Design review of a minibinder against the hydrolase TatD

The target is the hydrolase TatD from the Patescibacteria group.

Target sequence: MIDTHSHIAINTERLDFVVLSGSNLEDSKKNIELAKSNPKLKASVGIHPQEMITDNRAQITELENLLKNNKNIVAVGECGLDYSNPPKSPFDKGDFKEMEIVFRSQIELAIKYKKPLIIHSRKAMDETIEILKNYKNISGVIHCYTGGVKRIKNVPENFYLGIDGNITYEDGLVEVVKNIPKDRLVLETDSPFLTPVPYRFEKNQPNYVKFIYQKVANIWGLSFDETEKIIDANAKKLFGI

Starting binder sequence: MLTDEDFLQEAVENARVLGYEPTEAEKERFRRLLAEADTQTEKYDTFRSFLREALRDRGVLERLIREVQ

Computed backbone of the complex, before any changes:
């Protein structure tokens, strides 16, 4: 089993690997160090749209230094668009333009260093898809996919769709999972957030991805083992592992 | 299906599990964000974004990351 998106790395002993998602430079540096000491931990580095600051060019320069100096980084992310709650700013239109610039800058870094993207998109799925379509040599995952059934066909074919613990309690996602091509689905916990059933009011952990695997196995009408083989092959292909 | 008040209760319980109590101002902001969401999926996204922002603002997320050794 593989957890493709976590912010914490405790309770990982039952997993092949866990991808630690960087949200800012500090998280990204910590993820690199953790990945050096534990072969089950894989580092992603990125600037989340909610982690933008006054000088994002300086952040992008330092992010490039991380990619240049650390060959063990498996992805650029978490990055993307969030139009629901932009960073605290007096300039709403300016914030959306800056967010798109920061997102595009990270796409260019992923191309330069030949890394897949881990994409955040909230209230911006059409805009996200439009941006991704402008690039020919990119791959990645739309983490916690919220585009519904209708947008699956519009997501570029080199992108995987991430499904988290919401599948265990949100019935609308069952139809989404049925419509995602089996070779494009990856699973994630987004730990410590959104703990799956049956542990809803506990701190989430990477080992709880097993409940998401079991839910998907039930939706597909497959055994747990066959489901695990398909999804783990997807995650390995996504990250080149 | 969950109501907006159900989502607020879920957010408060998850925040407590993660080691903090939301303020009345944070809860009121979350209610406004929930009211702007059109679907259950968007409300779950609102819920996650709220928890992430509140944890970041208190340095709780950084502390949880550091506890991973």
């Amino acid at each position: 089993m593989i957890d493709t998106h976590s912010h914490i790395a405790i309770n990982t002993e039952r997993l092949d690997f866990v991808v630690l998602s960087g949200s800012n430079l500090e998280d990204s540096k910590k993820n690199i160090e953790l990945a050096k000491s534990n072969p089950k931990l894989k580092a992603s580095v990125g600037i989340h749209p909610q982690e933008m600051i006054t000088d994002n060019r300086a952040q992008i320069t330092e992010l490039e230094n991380l990619l240049k100096n650390n060959k063990n980084i498996v992805a650029v992310g978490e990055c993307g668009l969030d139009y629901s709650n932009p960073p605290k700013s007096p300039f709403d239109k300016g914030d959306f333009k800056e967010m798109e610039i920061v997102f595009r800058s990270q796409i260019e870094l992923a191309i330069k260093y030949k890394k897949p993207l881990i994409i955040h998109s909230r209230k911006a799925m059409d805009e996200t898809i439009e941006i991704l379509k402008n690039y020919k040599n990119i791959s990645g995952v739309i983490h916690c996919y919220t585009g519904g059934v209708k947008r699956i066909k519009n997501v570029p074919e080199n992108f995987y769709l991430g499904i988290d613990g919401n599948i265990t309690y949100e019935d609308g996602l069952v139809e989404v999972v049925k419509n995602i091509p089996k070779d494009r689905l990856v699973l994630e916990t987004d730990s410590p957030f959104l703990t799956p059933v049956p542990y809803r009011f506990e701190k989430n952990q990477p080992n709880y991805v097993k409940f998401i695997y079991q839910k998907v196995a039930n939706i597909w009408g497959l055994s747990f083992d066959e489901t695990e083989k398909i999804i783990d092959a997807n995650a390995k292909k996504l990250f080149g592992i | 299906m969950l109501t907006d008040e159900d989502f607020l209760q879920e957010a408060v319980e998850n925040a407590r599990v993660l080691g903090y109590e939301p303020t009345e101002a944070e809860k009121e902001r979350f209610r406004r964000l929930l009211a702007e969401a059109d679907t259950q999926t968007e409300k779950y996204d609102t819920f996650r974004s709220f928890l992430r922002e509140a944890l970041r603002d208190r340095g709780v997320l950084e502390r949880l990351i550091r506890e991973v050794q």

Every structure and binding outcome here is computed, and none is measured in an experiment.

1. From what the model says, changing binder Glu53 to Met likely has little effect on binding. This helix 3 glutamate only grazes target Asn85, so there may be little to lose, although the mutant cannot be placed reliably. The starting sequence remains the working design.

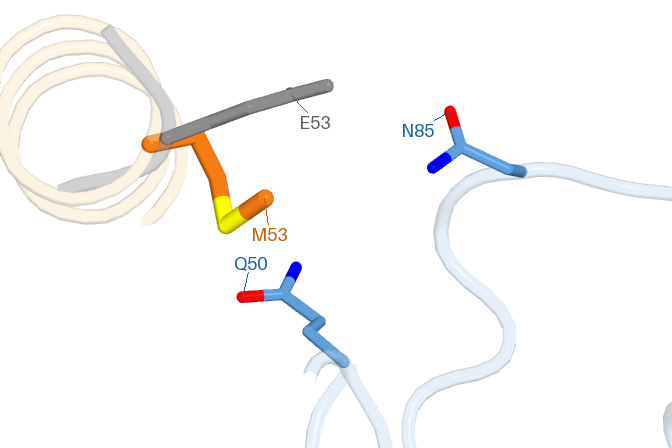
Binder Glu53 to Met near target Gln50 and Asn85, with the old side chain gray, the new one orange and target residues blue. Throughout, dashed lines are the polar contacts of just the one model drawn; the text goes by what most predictions agree on, which may be fewer bonds.

2. With Glu10 to Met and Arg56 to Phe installed, the binder is expected to prove inferior. Glu10 in helix 1 forms a salt bridge with target Arg200, and Arg56 in helix 3 forms another with target Glu51. Neutral replacements cannot keep these pairings, but the mutant's pose is uncertain and neither change can be blamed alone. Both are dropped.

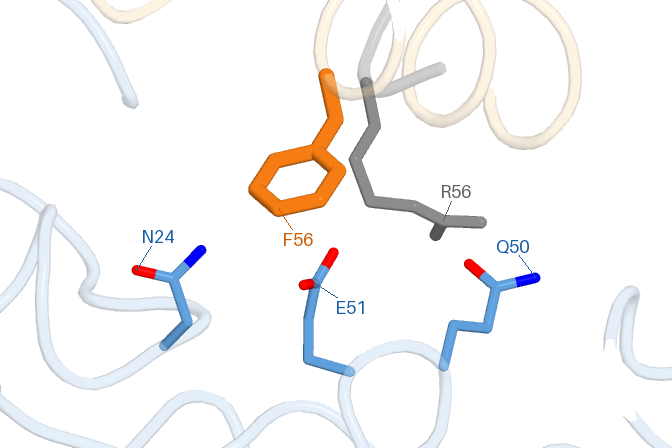
Binder Arg56 to Phe, with target Asn24, Gln50 and Glu51.

3. The computed binding call for Arg52 to Leu, in helix 3, is essentially no change. Arginine hydrogen-bonds to target Ser23 and rests against His48 and Phe193. Leucine keeps only Phe193, while binder Leu61 picks up target His7. Nonpolar contact may be enough here, but the working design keeps arginine.

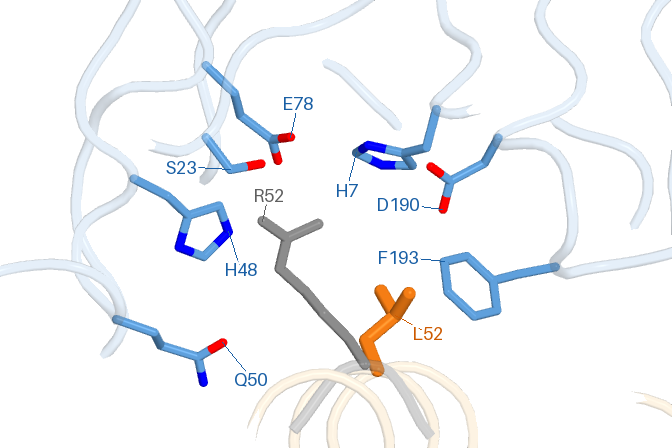
Binder Arg52 to Leu, with target His7, Ser23, His48 and Phe193.

4. Grafting Thr46 to Val, Arg48 to Glu and Ile65 to Leu onto the working design loosens its predicted grip. In helix 3, Thr46 hydrogen-bonds to target Arg122 and Arg48 pairs with target Asp164 and Asp190; Ile65 in helix 4 meets target Lys30. Glutamate facing those aspartates plausibly brings repulsion, but no change is isolated and the model finds no dependable pose. None is kept.

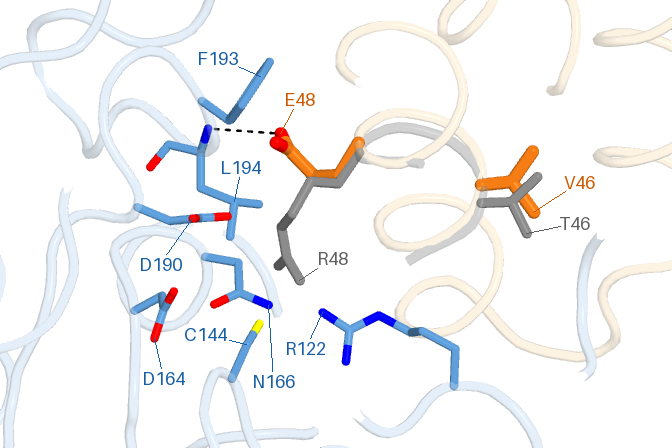
Binder Arg48 to Glu and Thr46 to Val, with target Arg122, Asp164 and Asp190.

5. Asp57 to Ala with Val68 to Thr is predicted to be a wash. Position 57 in helix 3 has no lasting target contact either way. In the binder's tail, Val68 lies against target Ala9, Ile10 and Leu34, whereas threonine only brushes Ala9 and Ile10. A new contact between binder Leu61 and target Pro192 may compensate. The working design stands.

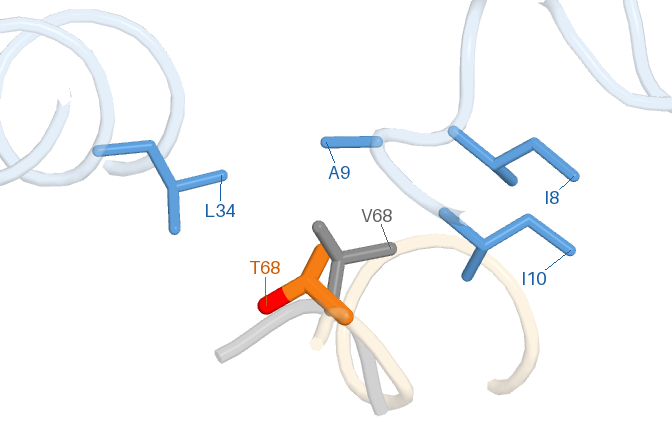
Binder Val68 to Thr, with target Ala9, Ile10 and Leu34.

6. With Asn14 to Asp and Val17 to Ala, both in helix 1, modelled engagement of the target intensifies. Asparagine hardly reaches target Phe201, whereas aspartate sits against it and forms a salt bridge with Arg200. Binder position 17 keeps target Glu202 and trades Lys203 for Phe201. Elsewhere, binder Arg48 pairs with target Glu170 but nears the like-charged Arg122, and binder Thr41 and Thr46 lose hydrogen bonds. The Arg200 bridge is a plausible contributor, though this mutant does not separate the changes. Both enter the working design.

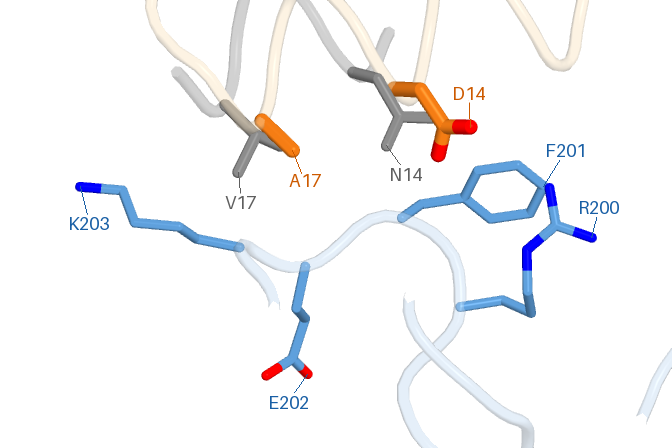
Binder Val17 to Ala and Asn14 to Asp, with target Arg200 through Lys203.

7. From what the model says, Asp14 to Asn with Glu67 to Gln likely diminishes binding. Each change neutralizes a salt-bridging acid: Asp14 pairs with target Arg200, and Glu67, in the tail, with target Lys203. Since the amides are similar in size, charge is the likely issue, although the new pose is unresolved. Both acids stay.

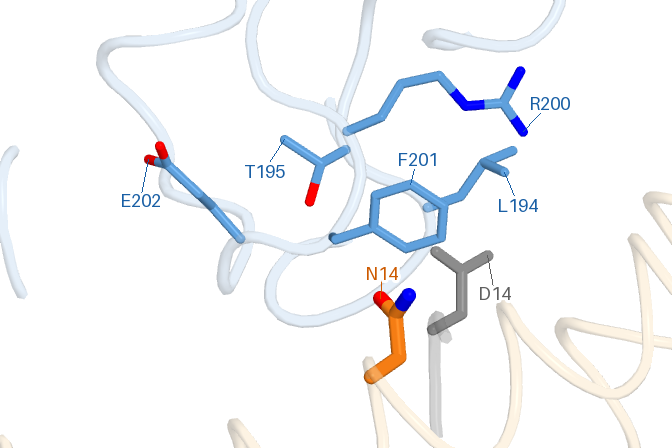
Binder Asp14 to Asn, with target Arg200 and Phe201.

8. With Arg56 to Leu installed in helix 3, the binder is expected to prove roughly equivalent. Arginine now hydrogen-bonds to target Gln50, while leucine leans on target Glu51. Binder Arg52 takes over the bond to Gln50, which may cover the loss. The change is not adopted.

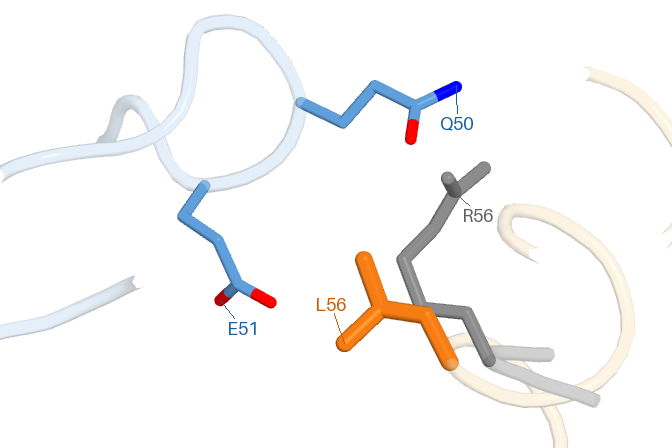
Binder Arg56 to Leu, with target Gln50 and Glu51.

9. The computed binding call for Tyr44 to His with Arg66 to Lys is a loss. Tyr44 in helix 3 lies across target Tyr169 and Glu170; the smaller histidine hydrogen-bonds to Glu170 but gives up Tyr169. Position 66 in helix 4 skims target Lys30 either way, and binder Leu64 leaves target Pro192. Lost packing may outweigh the new bond. Neither change is kept.

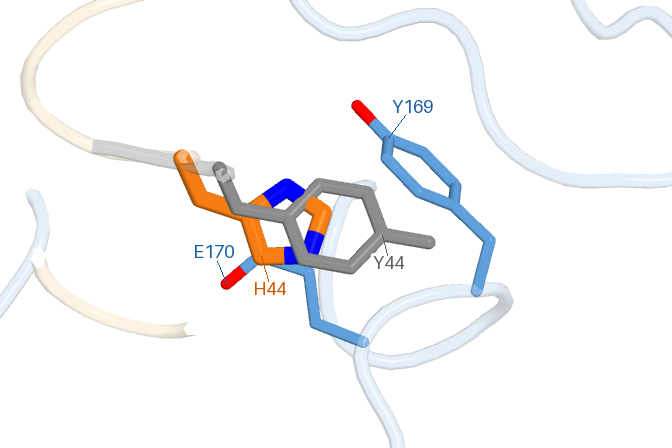
Binder Tyr44 to His, with target Tyr169 and Glu170.

10. Grafting Asp45 to Glu and Val68 to Ala onto the working design leaves its predicted grip about the same. The longer acid in helix 3 stays against target Arg122 and adds hydrogen bonds to Thr146 and the Lys123 backbone. In the tail, position 68 moves from target Ala9 to Ile8. The contacts do not explain why the added bonds bring no benefit. Both changes are set aside.

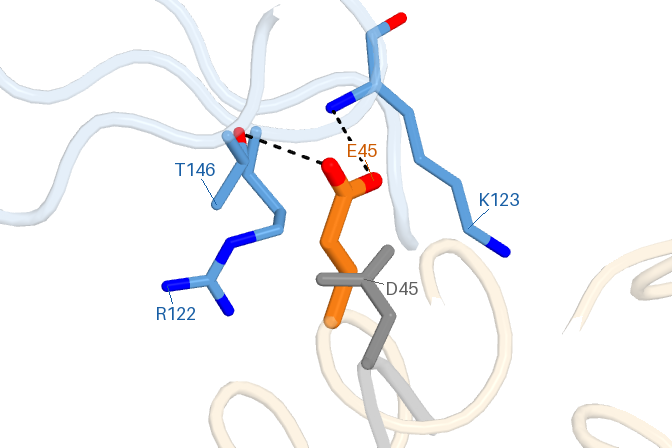
Binder Asp45 to Glu, with target Arg122, Lys123 and Thr146.

11. Leu61 to Gly is predicted to be a large setback. Leu61 in helix 4 covers target Pro192 and Phe193. Glycine removes that nonpolar side chain and generally destabilizes helices. Either effect could be responsible, and there is no trustworthy pose to distinguish them. Leucine stays.

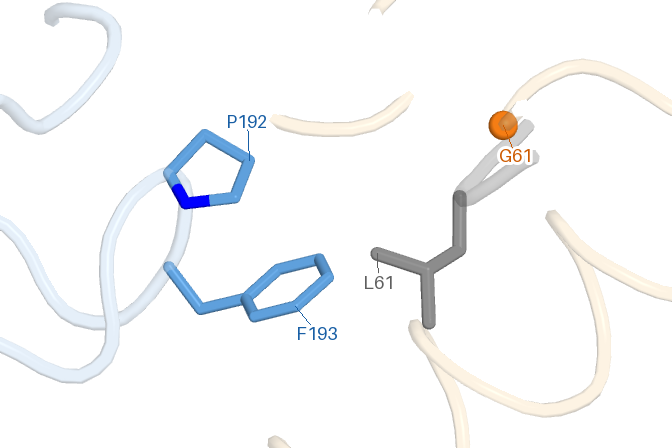
Binder Leu61 to Gly, with target Pro192 and Phe193.

12. With Asp45 to Trp and Arg52 to Trp, both in helix 3, modelled engagement of the target wanes. Asp45 sits against target Arg122, and Arg52 against target Phe193. The bulky rings may crowd the interface, or the acid beside Arg122 may be missed, but the mutant's placement is too uncertain to tell. Both changes are dropped.

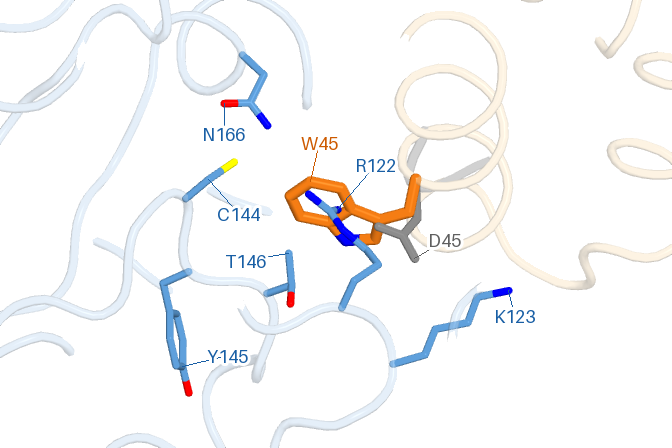
Binder Asp45 to Trp, laid onto the earlier design's pose, with target Arg122, Lys123 and Thr146.

13. From what the model says, Phe47 to Ile, Arg52 to Phe and Arg66 to Asn together likely enhance binding greatly. In helix 3, position 47 stays marginal, grazing target Leu194 instead of Arg200, while Phe52 keeps target Phe193 and adds Ser23. In helix 4, Asn66 hydrogen-bonds to target Lys30, which arginine scarcely met. Binder Glu36 and Asp38 also engage target Lys123, though binder Arg48 loses its bridge to target Glu170. Aromatic packing and removal of a positive charge near Lys30 could both help, but the credit cannot be divided. All three changes join the working design.

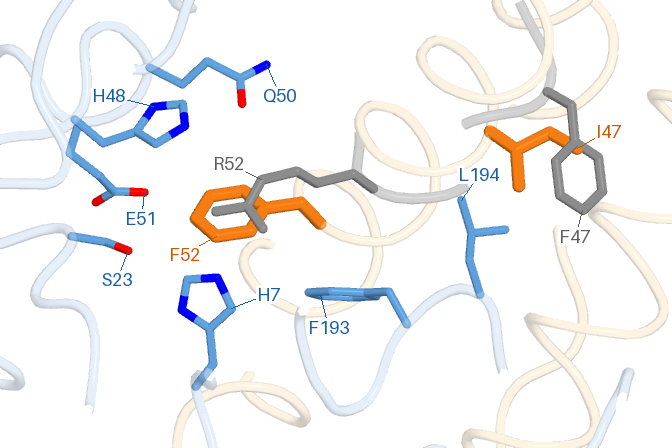
Binder Arg52 to Phe and Phe47 to Ile, with target Ser23, Phe193 and Leu194.

14. With Leu18 to His and Asp57 to Leu installed, the binder is expected to prove far inferior. Leu18 in helix 1 touches target Pro192, Phe193 and Lys203; histidine retains only Pro192, adding a hydrogen bond to its backbone. Asp57 in helix 3 now pairs with target Lys88, whereas leucine finds no stable partner. Binder Glu36 and Asp38 also release target Lys123. Lost packing and lost charge pairing may both contribute. Neither change is kept.

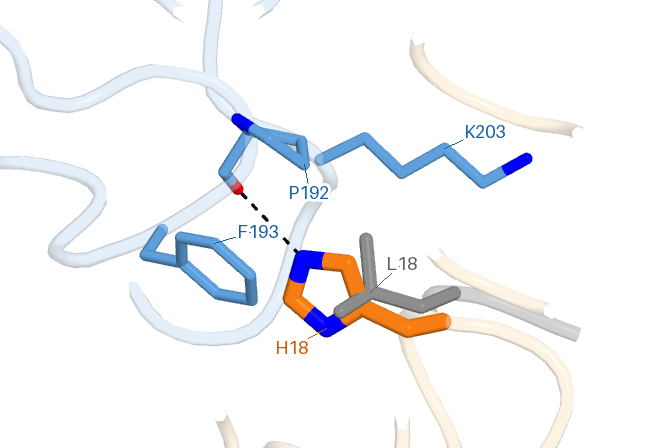
Binder Leu18 to His, with target Pro192, Phe193 and Lys203.

15. The computed binding call for Leu55 to Glu, in helix 3, is a loss. Leucine rests on target Phe193, while glutamate holds no lasting contact, suggesting that a charge suits this nonpolar spot poorly. Binder Leu61 gains some packing, but binder Leu18 and Glu67 lose some. Leucine is retained.

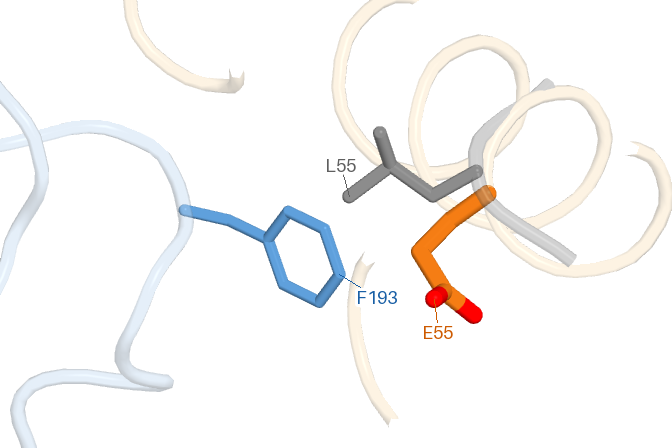
Binder Leu55 to Glu, with target Phe193.

16. Grafting Asp14 to Met onto the working design loosens its predicted grip. Methionine preserves the helix 1 contact with target Phe201 but cannot form the salt bridge to Arg200, and binder Thr41, Glu42 and Asp45 lose polar contacts too. This lone change, consistent with mutants 6 and 7, suggests that the negative charge matters. Aspartate stays.

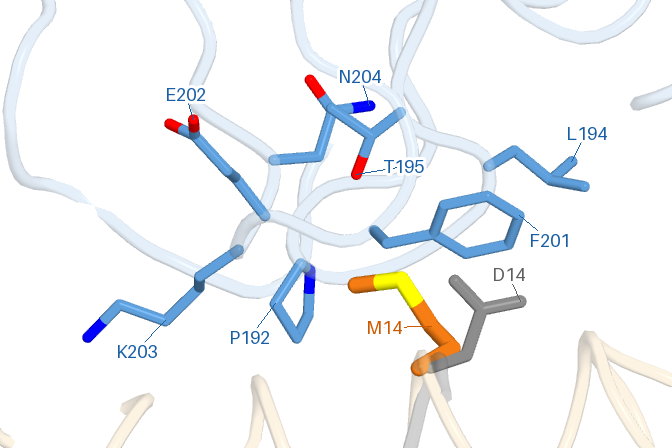
Binder Asp14 to Met, with target Leu194, Phe201 and Glu202.

17. Glu13 to Tyr is likely a wash in the model. Both side chains reach from helix 1 to target Phe201, and nothing shifts elsewhere, so the position seems tolerant of either chemistry. The working design keeps glutamate.

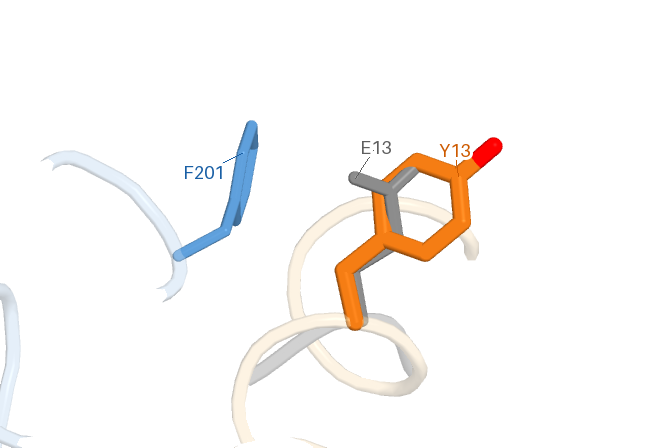
Binder Glu13 to Tyr, with target Phe201.

18. With Glu36 to Asp, in helix 2, modelled engagement of the target intensifies. The backbone hydrogen bond to target Lys123 survives, and aspartate also settles against target Asn85 and bonds to its backbone. Binder Arg29, Arg32 and Glu53 gain contacts with target Pro87, Pro86 and Gln50 respectively, while binder Leu64 leaves target Lys203. The shorter acid may let helix 2 fit more closely against the Asn85 loop. The change is carried forward.

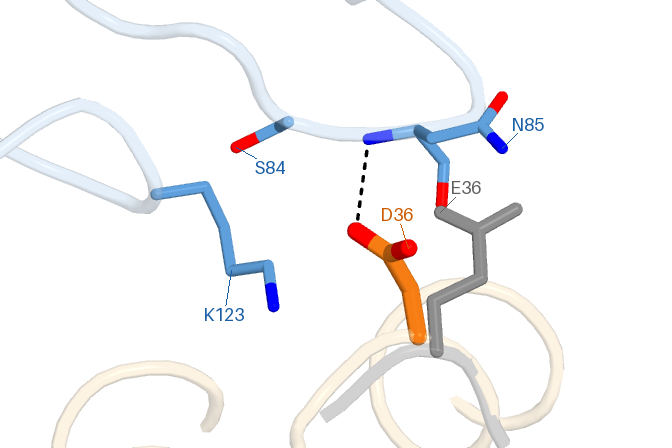
Binder Glu36 to Asp, with target Ser84, Asn85 and Lys123.

The best design overall is mutant 18, which carries Asn14 to Asp, Val17 to Ala, Glu36 to Asp, Phe47 to Ile, Arg52 to Phe and Arg66 to Asn. It is predicted to bind far better than the start, and its interface is modelled with confidence.

Final binder sequence: MLTDEDFLQEAVEDARALGYEPTEAEKERFRRLLADADTQTEKYDTIRSFLFEALRDRGVLERLINEVQ

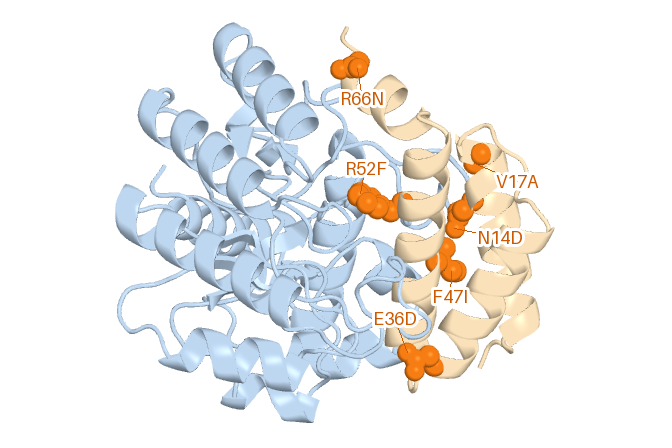
The final complex, with the target pale blue, the binder pale orange and side chains that differ from the start as orange spheres.

The predictions favor nonpolar cover for target Pro192 and Phe193. Binder Leu18, Leu51, Phe52 and Leu55 supply it, with Tyr44 covering target Tyr169 nearby. Binder Leu61 also seems worth keeping, perhaps for its helix, although it is not among the final contacts.

Around that patch, the predictions favor complementary charges. Binder Glu10 and Asp14 pair with target Arg200, binder Asp38 and Glu42 with target Lys123, and binder Asp45, Asp57 and Glu67 with target Arg122, Lys88 and Lys203 respectively. Binder Arg48 supplies the positive partner for target Asp190, and the short Asp36 suits the target's Asn85 loop. Binder positions 13, 53, 56 and 68 each tolerate at least one substitution.

The predictions disfavor charge at binder position 55, glycine at 61 and loss of the acid at 14. Histidine at 18 or 44, glutamate at 48 and tryptophan at 45 and 52 also look risky, though they appear only in combined changes. Apparently spare positions need rechecking as the design evolves: binder Asp57 starts without a partner and ends in a salt bridge.